# A Minibinder Against ImmR, Swap by Swap

The target is the HTH-type transcriptional regulator ImmR from *Blautia*; the chain shown may be one domain of it.

Target sequence: MGNRLRILRKTRNLTQEVVSSELGISQQTLSRCEIDITTLQIDLLYKIAQYYNVSTDYILGLSDNKWTTEQNILVNQFFLKYQDIFEAFEALDDYDKELIRGLIAQMKKIKNERY

Starting binder, 72 residues: SAMFELFPALLKLDGFNPNQQMMLFEAFEARQRKRKRKKLIKEGFSEEDTKEAMEAFDEEFKEFRKELIARQ

Here is the predicted structure of the unmutated complex.
Amino acid sequence: MGNRLRILRKTRNLTQEVVSSELGISQQTLSRCEIDITTLQIDLLYKIAQYYNVSTDYILGLSDNKWTTEQNILVNQFFLKYQDIFEAFEALDDYDKELIRGLIAQMKKIKNERY
Amino acid sequence: SAMFELFPALLKLDGFNPNQQMMLFEAFEARQRKRKRKKLIKEGFSEEDTKEAMEAFDEEFKEFRKELIARQ
Repeated sequence: MGNRLRILRKTRNLTQEVVSSELGISQQTLSRCEIDITTLQIDLLYKIAQYYNVSTDYILGLSDNKWTTEQNILVNQFFLKYQDIFEAFEALDDYDKELIRGLIAQMKKIKNERY
Repeated sequence: SAMFELFPALLKLDGFNPNQQMMLFEAFEARQRKRKRKKLIKEGFSEEDTKEAMEAFDEEFKEFRKELIARQ
């Protein structure tokens, strides 16, 4: 079952023509792999994993976890780092959320102008 | 929701590259999707109403994804 490759491509709004060109393969080869993952050669598997930035285990269906151990550590660190901010933000009423959203937008504008 | 403004701001604060931003966005989407589905079930929504609400959620995140890509 090779539909994970198709999902990865479509979630990035990419056509088979673009992806196959960047991987250096025919569109027909990519289409075949998206239908049946067992047609996938090891050298192409390596290229596809790097192209989409996902683990080979995910592509092969051996794991439901998209990412390598190193990538998952980064994901977990990010959400732990900002957990209190997410929780505090969700506890605000809609009026206060709108005020904070405006402040964030203004800060992004000022930061861009510093350079 | 207003969280769609906060999340990209946090990504920018830490200086993640585009691949890392998309990875974190997908993790964020998965977390929000699970939370939304749990909330609908807890509130007693039927399976059909839950399915419809989750389809609306997925459409909202599809537009959010487009906006995040455009900012890169």

Every structure and every outcome described here was computed by a model; none was measured in an experiment.

## Binder helices 1 and 2 over the target's Phe78 surface

The first variant made two swaps in the starting design, which served as the first incumbent: Phe7 to Met in helix 1 and Arg31 to Met in helix 2. Model output for the pair: severely impaired binding to the target. In the incumbent, binder Phe7 lay against target Phe78 and Phe86, while binder Arg31 lay against target Phe79. The model could not place the variant with confidence, so its new contacts cannot be read. Losing an aromatic ring at position 7, where the target also presents rings, may have contributed. The incumbent stayed.

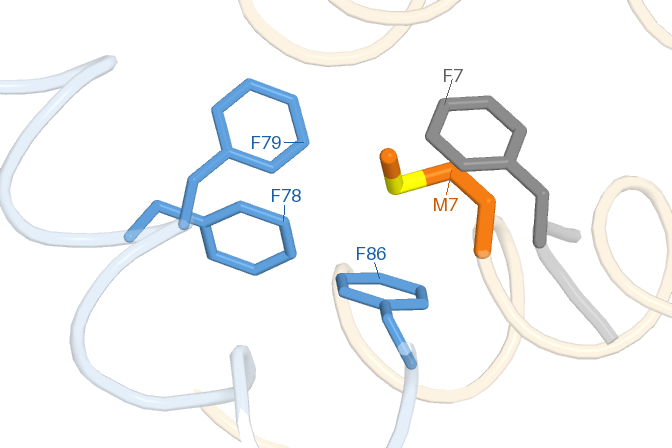
Close-up of the binder's Phe7 to Met swap, with the old side chain in gray, the new one in orange and target residues Phe78, Phe79 and Phe86 in blue. Each close-up shows one of several predicted models, with close polar atoms joined by dashes; the discussion ignores those that don't recur across predictions.

The next variant paired Leu11 to Met in helix 1 with Leu24 to Tyr in helix 2. The interface with the target after these swaps was predicted to be about as stable as before. Both new side chains kept the contacts of the old ones: residue 11 against target Phe78, and residue 24 against target Leu74, Val75 and Phe78. Nearby, binder Leu10 lost Phe78 and binder Phe16 lost Leu74. Methionine and tyrosine can both still offer nonpolar surface, which may be why little changed. The starting design remained the incumbent.

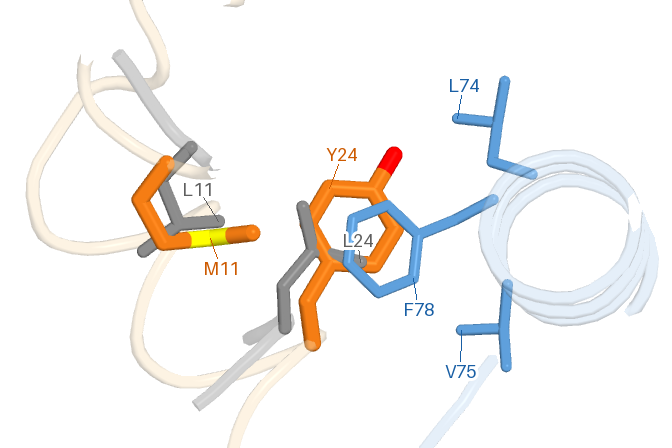
Close-up of the binder's Leu24 to Tyr and Leu11 to Met swaps, with target residues Leu74, Val75 and Phe78.

Leu24 to Tyr then came with a different partner, Phe61 to Trp in helix 3. This variant was predicted to engage the target more strongly than the incumbent did. Tyr24 again met target Leu74, Val75 and Phe78, just as leucine had, and residue 61 had no steady target contact before or after. Elsewhere, binder Phe7 gained target Phe79, Met22 gained Arg12, and Asn19 exchanged Asn53 for Tyr51; binder Leu10 lost Phe78 and Phe16 lost Leu74. The contacts don't show which swap helped. Both were carried forward in the new incumbent.

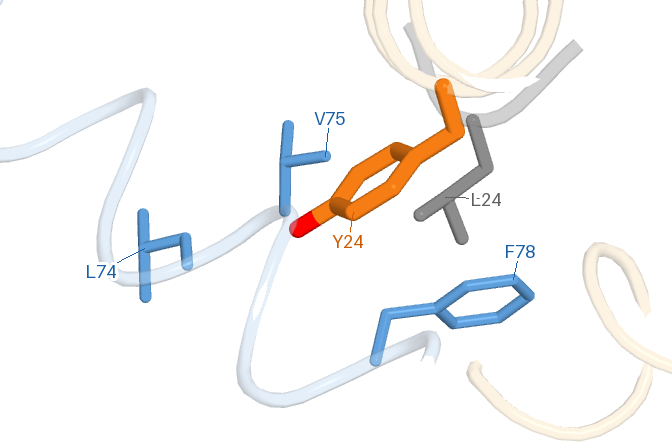
Close-up of the binder's Leu24 to Tyr swap, with target residues Leu74, Val75 and Phe78.

## From the start of helix 1 to the middle of helix 2

Change: Met3 to Gly near the start of helix 1, and Arg31 to Trp in helix 2. Predicted effect on the binder's hold on the target: looser. Met3 had rested against target Phe86; glycine, with no side chain to offer, made only marginal contact with Phe86 and Glu90. Arg31 had hydrogen-bonded to target Asn76 and covered Phe79, whereas Trp31 only grazed Phe79. Binder Ala27 gained Phe79, but Ala2 lost Arg101. Less contact at both swapped positions fits the result, though their shares can't be separated. The incumbent stayed.

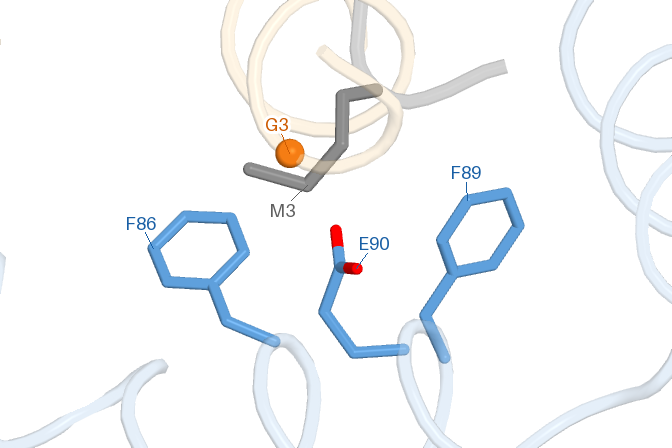
Close-up of the binder's Met3 to Gly swap, with target residues Phe86, Phe89 and Glu90.

Next came Leu10 to Glu in helix 1 with Ala27 to Met in helix 2. When the two were modeled together, the complex with the target was strongly destabilized. Leu10 had sat against target Tyr82 and Phe86, and Ala27 against Trp67 and Val75. No reliable placement emerged for the variant, so the fate of those contacts is unknown. A negative charge in place of a nonpolar side chain beside Phe86 is a plausible part of the problem. The incumbent was kept.

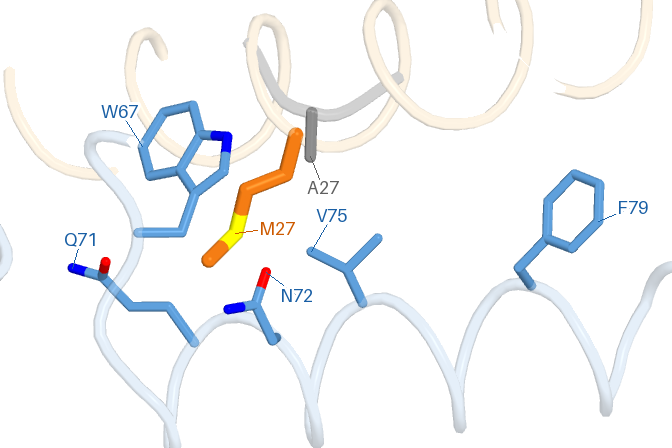
Close-up of the binder's Ala27 to Met swap, with target residues Trp67, Gln71, Asn72, Val75 and Phe79.

The following variant combined Leu13 to Phe, late in helix 1, with Met23 to Gln in helix 2. Model output: binding to the target badly impaired. Residue 13 touched target Tyr82 only lightly, both as leucine and as phenylalanine. Met23 had covered target Asn53, Trp67 and Gln71; Gln23 kept the first two, added a hydrogen bond to Asn53 and lost Gln71. A more polar side chain against Trp67 may have cost something, but these modest changes don't account for so large a drop. The incumbent stayed.

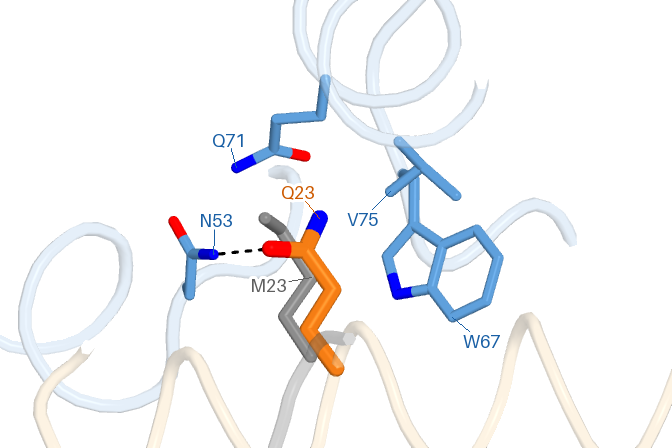
Close-up of the binder's Met23 to Gln swap, with target residues Asn53, Trp67, Gln71 and Val75.

## The Lys66 and Trp67 corner, and the far end of helix 1

Here Glu26 to Leu in helix 2 was joined by Arg65 to Asn in helix 3. The interface with the target after these swaps was predicted to be far less stable. Glu26 had formed a salt bridge with target Lys66 and lain against Trp67, while Arg65 had made only slight contact with target Thr11. The model gave no dependable arrangement for the variant. Leucine carries no charge to pair with Lys66, a likely contributor, although the Arg65 swap came with it. The incumbent was unchanged.

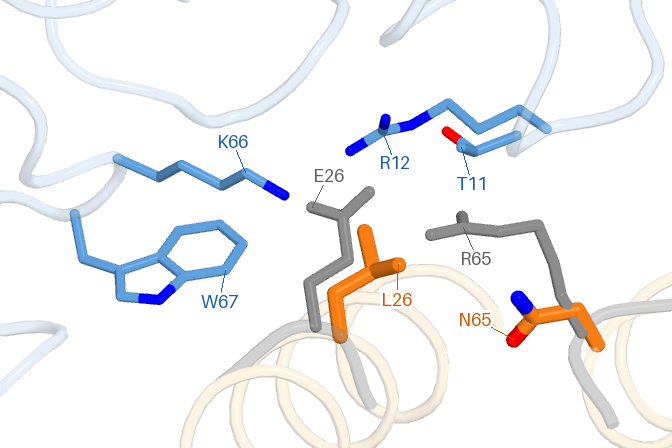
Close-up of the binder's Glu26 to Leu and Arg65 to Asn swaps, with target residues Thr11, Arg12, Lys66 and Trp67.

Position 26 was then changed from Glu to Asp, together with Pro8 to Leu in helix 1. The variant was predicted to engage the target about as strongly as the incumbent did. Asp26 preserved both the salt bridge with target Lys66 and the contact with Trp67, consistent with its having the same negative charge. Residue 8 had no steady target contact in either form. Target Phe86 lost binder Phe7 and gained binder Phe28. With no clear gain, neither swap was carried forward.

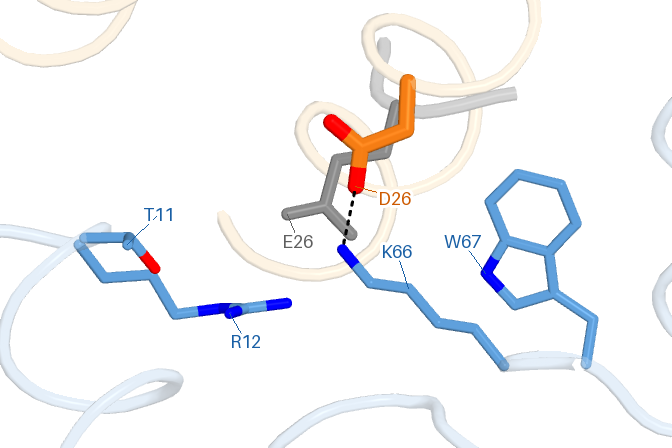
Close-up of the binder's Glu26 to Asp swap, with target residues Thr11, Arg12, Lys66 and Trp67.

Change: Ser1 to Asp at the binder's first residue, and Leu13 to Phe in helix 1. Predicted effect on the hold on the target: looser. Residue 1 made no steady contact before or after. Residue 13 moved from a faint contact with target Tyr82 to an equally faint one with Lys111, and binder Ala2 lost target Arg101. These small shifts don't clearly explain the decline. The incumbent stayed.

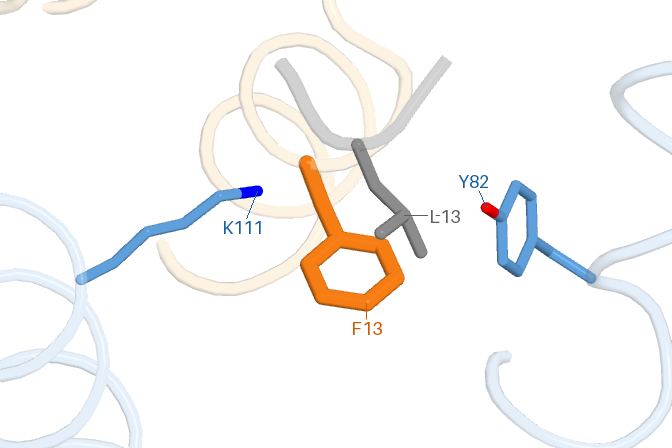
Close-up of the binder's Leu13 to Phe swap, with target residues Tyr82 and Lys111.

## Phe7 and Tyr24 together, then Glu26 again

Phe7 to Leu and Tyr24 to Arg were tried together. When they were modeled, the complex with the target was strongly destabilized. The incumbent's Phe7 met target Phe78, Phe79 and Phe86, and its Tyr24 met Leu74, Val75 and Phe78. The variant's position on the target was too uncertain to read contacts from. Arginine would bring a positive charge to the largely nonpolar surface facing position 24, which may have hurt, but the loss of the ring at position 7 can't be separated from it. The incumbent was kept.

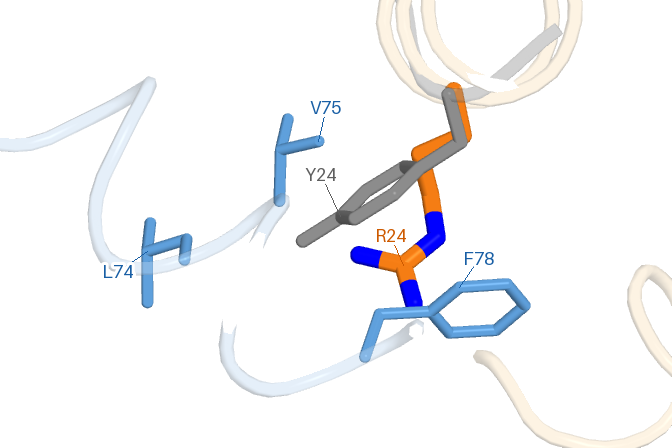
Close-up of the binder's Tyr24 to Arg swap, with the variant laid onto the earlier design's pose and target residues Leu74, Val75 and Phe78 drawn.

A gentler pair followed at the same positions: Phe7 to Tyr and Tyr24 to Phe. Model output: impaired binding to the target. Tyr7 still met target Phe78 and Phe79 but lost Phe86; Phe24 kept all three of its predecessor's contacts. Binder Leu10 gained Phe78 while Phe16 lost it. The hydroxyl added at position 7 may suit this ring-rich, nonpolar surface poorly, though the removal of the one at position 24 came with it. The incumbent stayed.

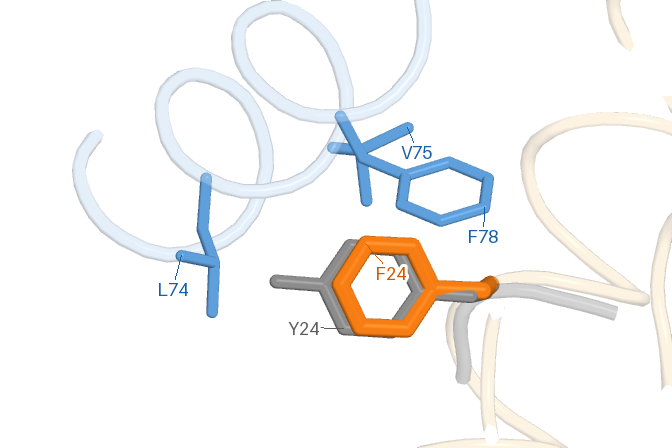
Close-up of the binder's Tyr24 to Phe swap, with target residues Leu74, Val75 and Phe78.

Glu26 to Ile was next, alongside Leu13 to Tyr. The interface with the target after these swaps was predicted to be much less stable. Isoleucine, like leucine earlier, can't supply the negative charge that Glu26 placed opposite target Lys66, and that loss probably mattered. Leu13 had made only a faint contact with target Tyr82. The variant's pose was too uncertain to compare further, and its partner swap clouds the lesson. The incumbent stayed.

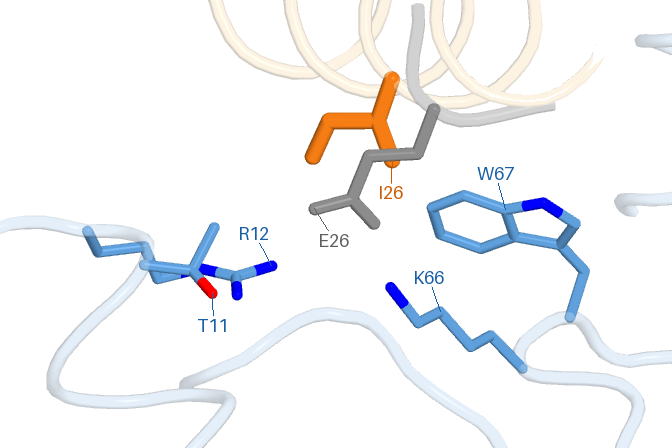
Close-up of the binder's Glu26 to Ile swap, with target residues Thr11, Arg12, Lys66 and Trp67.

## Outlying positions and the loop after helix 1

Pro8 to Leu returned, now with Arg35 to Lys in helix 2. This variant was predicted to engage the target more strongly than the incumbent did. Leu8 still had no steady contact, and Lys35 made only a slight one with target Glu90, where Arg35 had made none. Around them, binder Glu5 gained a salt bridge with target Lys108, Leu10 gained Ile85 and Phe28 gained Phe86; Phe7 lost Phe86 and Met23 lost Asn53. The contacts don't settle which swap was responsible. Both entered the new incumbent.

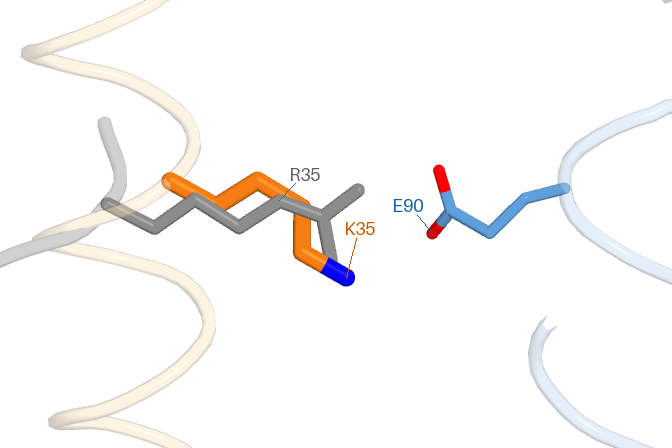
Close-up of the binder's Arg35 to Lys swap, with target residue Glu90.

Change: Asp14 to Tyr in the loop after helix 1, and Arg71 to Glu near the end of helix 3. Predicted effect on the hold on the target: tighter. Asp14 had formed a salt bridge with target Lys81 and a hydrogen bond to Tyr82, which it also lay against. Tyr14 gave up the salt bridge but hydrogen-bonded to both residues and reached Phe78 as well. Arg71 had placed like charge near target Lys108; Glu71 made slight contact there with the opposite charge. Binder Phe7 gained Phe86, while Glu5 lost Lys108, Leu10 lost Ile85 and Leu11 lost Phe78. The broader contact of Tyr14 may have helped, but the charge reversal could have too. Both swaps were carried forward.

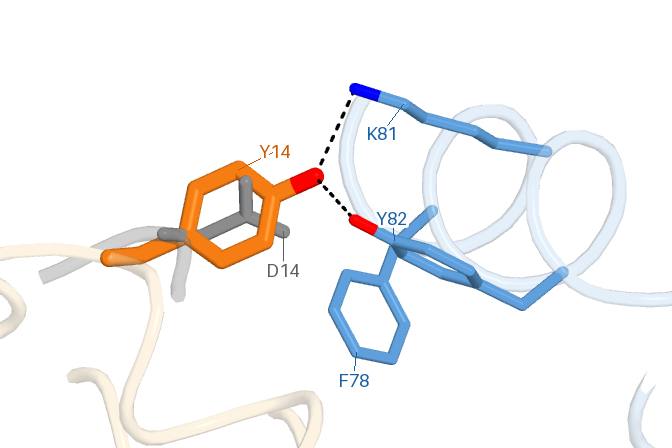
Close-up of the binder's Asp14 to Tyr swap, with target residues Phe78, Lys81 and Tyr82.

## Across helices 1 and 2 and back to the loop

The next variant changed two helix 2 positions: Ala27 to Val and Arg31 to Thr. When they were modeled, the complex with the target was strongly destabilized. Val27 kept target Trp67 and Val75 and added Phe79. Thr31, however, had no steady contact, where Arg31 had held Asn76 by a hydrogen bond and covered Phe79. Threonine's shorter side chain plausibly fell short. Binder Glu5 regained its salt bridge with target Lys108, evidently without rescuing the prediction. The incumbent stayed.

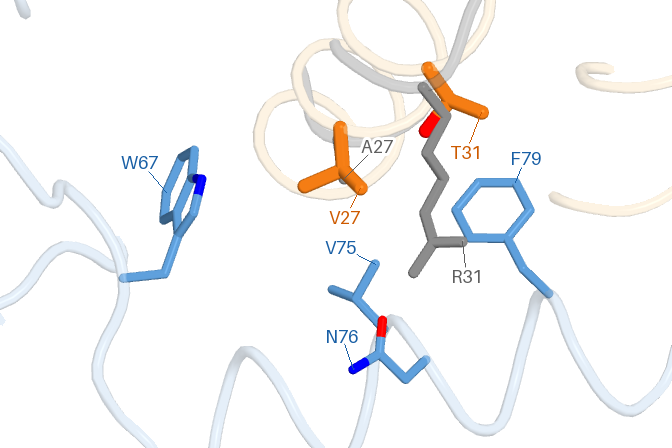
Close-up of the binder's Ala27 to Val and Arg31 to Thr swaps, with target residues Trp67, Val75, Asn76 and Phe79.

Leu10 to Glu was tried again, this time with Tyr24 to Trp. Model output: severely impaired binding to the target. Glu10 lost leucine's contacts with target Tyr82 and Phe86, as might be expected of a charged side chain at a nonpolar contact. Trp24 kept Val75 and Phe78. Binder Met23 gained Asn53, but Leu6 lost Ile85, and Tyr14 lost its hydrogen bond to Lys81 and its packing against Tyr82. The incumbent was kept.

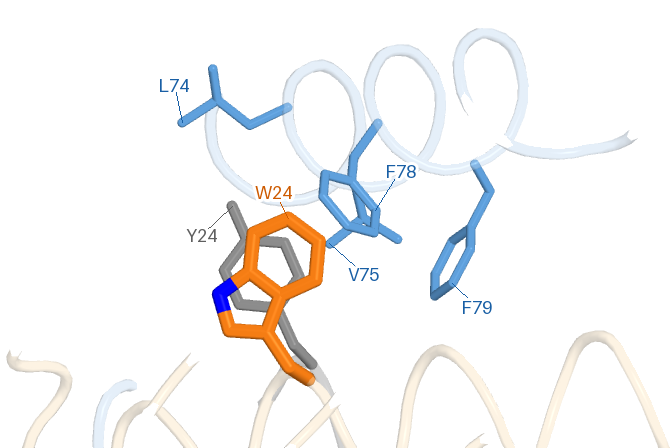
Close-up of the binder's Tyr24 to Trp swap, with target residues Leu74, Val75, Phe78 and Phe79.

Position 10 then went from Leu to Ala, with Asn19 to Gln at helix 2. The interface with the target after these swaps was predicted to be less stable. The smaller Ala10 kept target Tyr82 but lost Phe86. Gln19 kept its hydrogen bond to Arg12 and its contacts with Tyr51 and Tyr52, but lost the hydrogen bond that Asn19 had made to the backbone of Tyr51. Binder Glu5 gained Lys108, while Tyr14 lost its hydrogen bond to Tyr82 and Phe28 lost Phe86. Reduced contact at both positions fits the decline. The incumbent stayed.

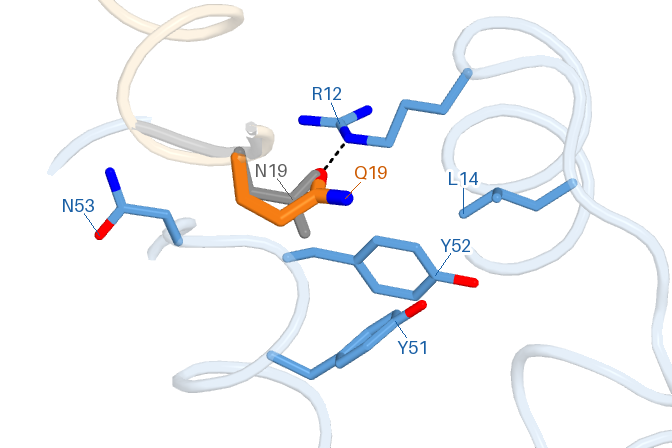
Close-up of the binder's Asn19 to Gln swap, with target residues Arg12, Leu14, Tyr51, Tyr52 and Asn53.

Finally, Tyr14 to Phe was paired with Arg31 to Asn. This variant was predicted to engage the target far less strongly than the incumbent did. Phe14 still covered target Phe78 and Tyr82 but, lacking a hydroxyl, lost the hydrogen bonds to Lys81 and Tyr82. Asn31 had no steady contact. Binder Asn19 gained Asn53 and Ala27 gained Phe79; Leu6 lost Ile85, Phe7 lost Phe78 and Leu10 lost Tyr82. Lost polar contacts at both swapped positions are a plausible cause, in unknown proportion. The incumbent stayed.

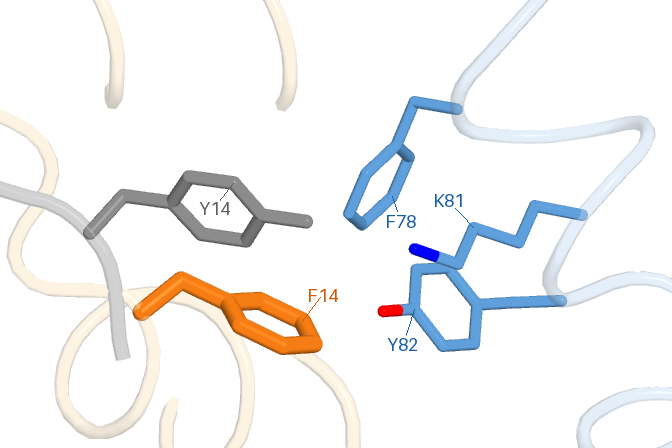
Close-up of the binder's Tyr14 to Phe swap, with target residues Phe78, Lys81 and Tyr82.

The best design overall was therefore the variant that introduced Tyr14 and Glu71, on top of Tyr24, Trp61, Leu8 and Lys35. It was predicted to bind far better than the starting design.

Final binder sequence: SAMFELFLALLKLYGFNPNQQMMYFEAFEARQRKKKRKKLIKEGFSEEDTKEAMEAFDEEWKEFRKELIAEQ

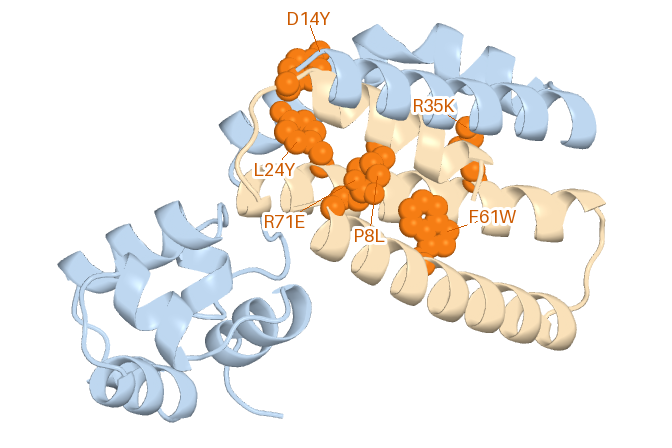
The whole final complex, with the target in pale blue, the binder in pale orange and the side chains that differ from the start shown as orange spheres.

## What this target wants from a binder

The predictions favor a nonpolar face on helix 1 against the target's Phe78, Phe79, Tyr82 and Phe86. Phe7 is best left as phenylalanine: Met, Leu and Tyr all appeared in weaker variants. Leu10 should stay nonpolar and large enough to reach Phe86; glutamate came with large losses twice, and alanine with a smaller one. Met3 adds useful cover that glycine can't supply.

On helix 2, position 26 favors an acid opposite target Lys66, since Asp held steady while Leu and Ile accompanied large losses. Arg31 merits keeping for target Asn76 and Phe79: Met, Trp, Thr and Asn all came with declines. Tyr24 is the favored choice over Val75 and Phe78, although Phe and Trp kept those contacts and their partner swaps may explain their losses. Asn19 suits the polar site at Arg12 and Tyr51, and Met23 the surface around Trp67. Larger residues at Ala27 look risky, but were never tested alone.

In the loop, Tyr14 combines ring contact with hydrogen bonds to Lys81 and Tyr82, and both features seem worth keeping. Near Lys108, the predictions favor avoiding positive charge, though that swap was never isolated. Nor were the gains seen alongside Leu8, Lys35 and Trp61, which contacts alone don't explain. The safest course is to preserve the nonpolar core and its polar anchors, then test the uncertain swaps one at a time.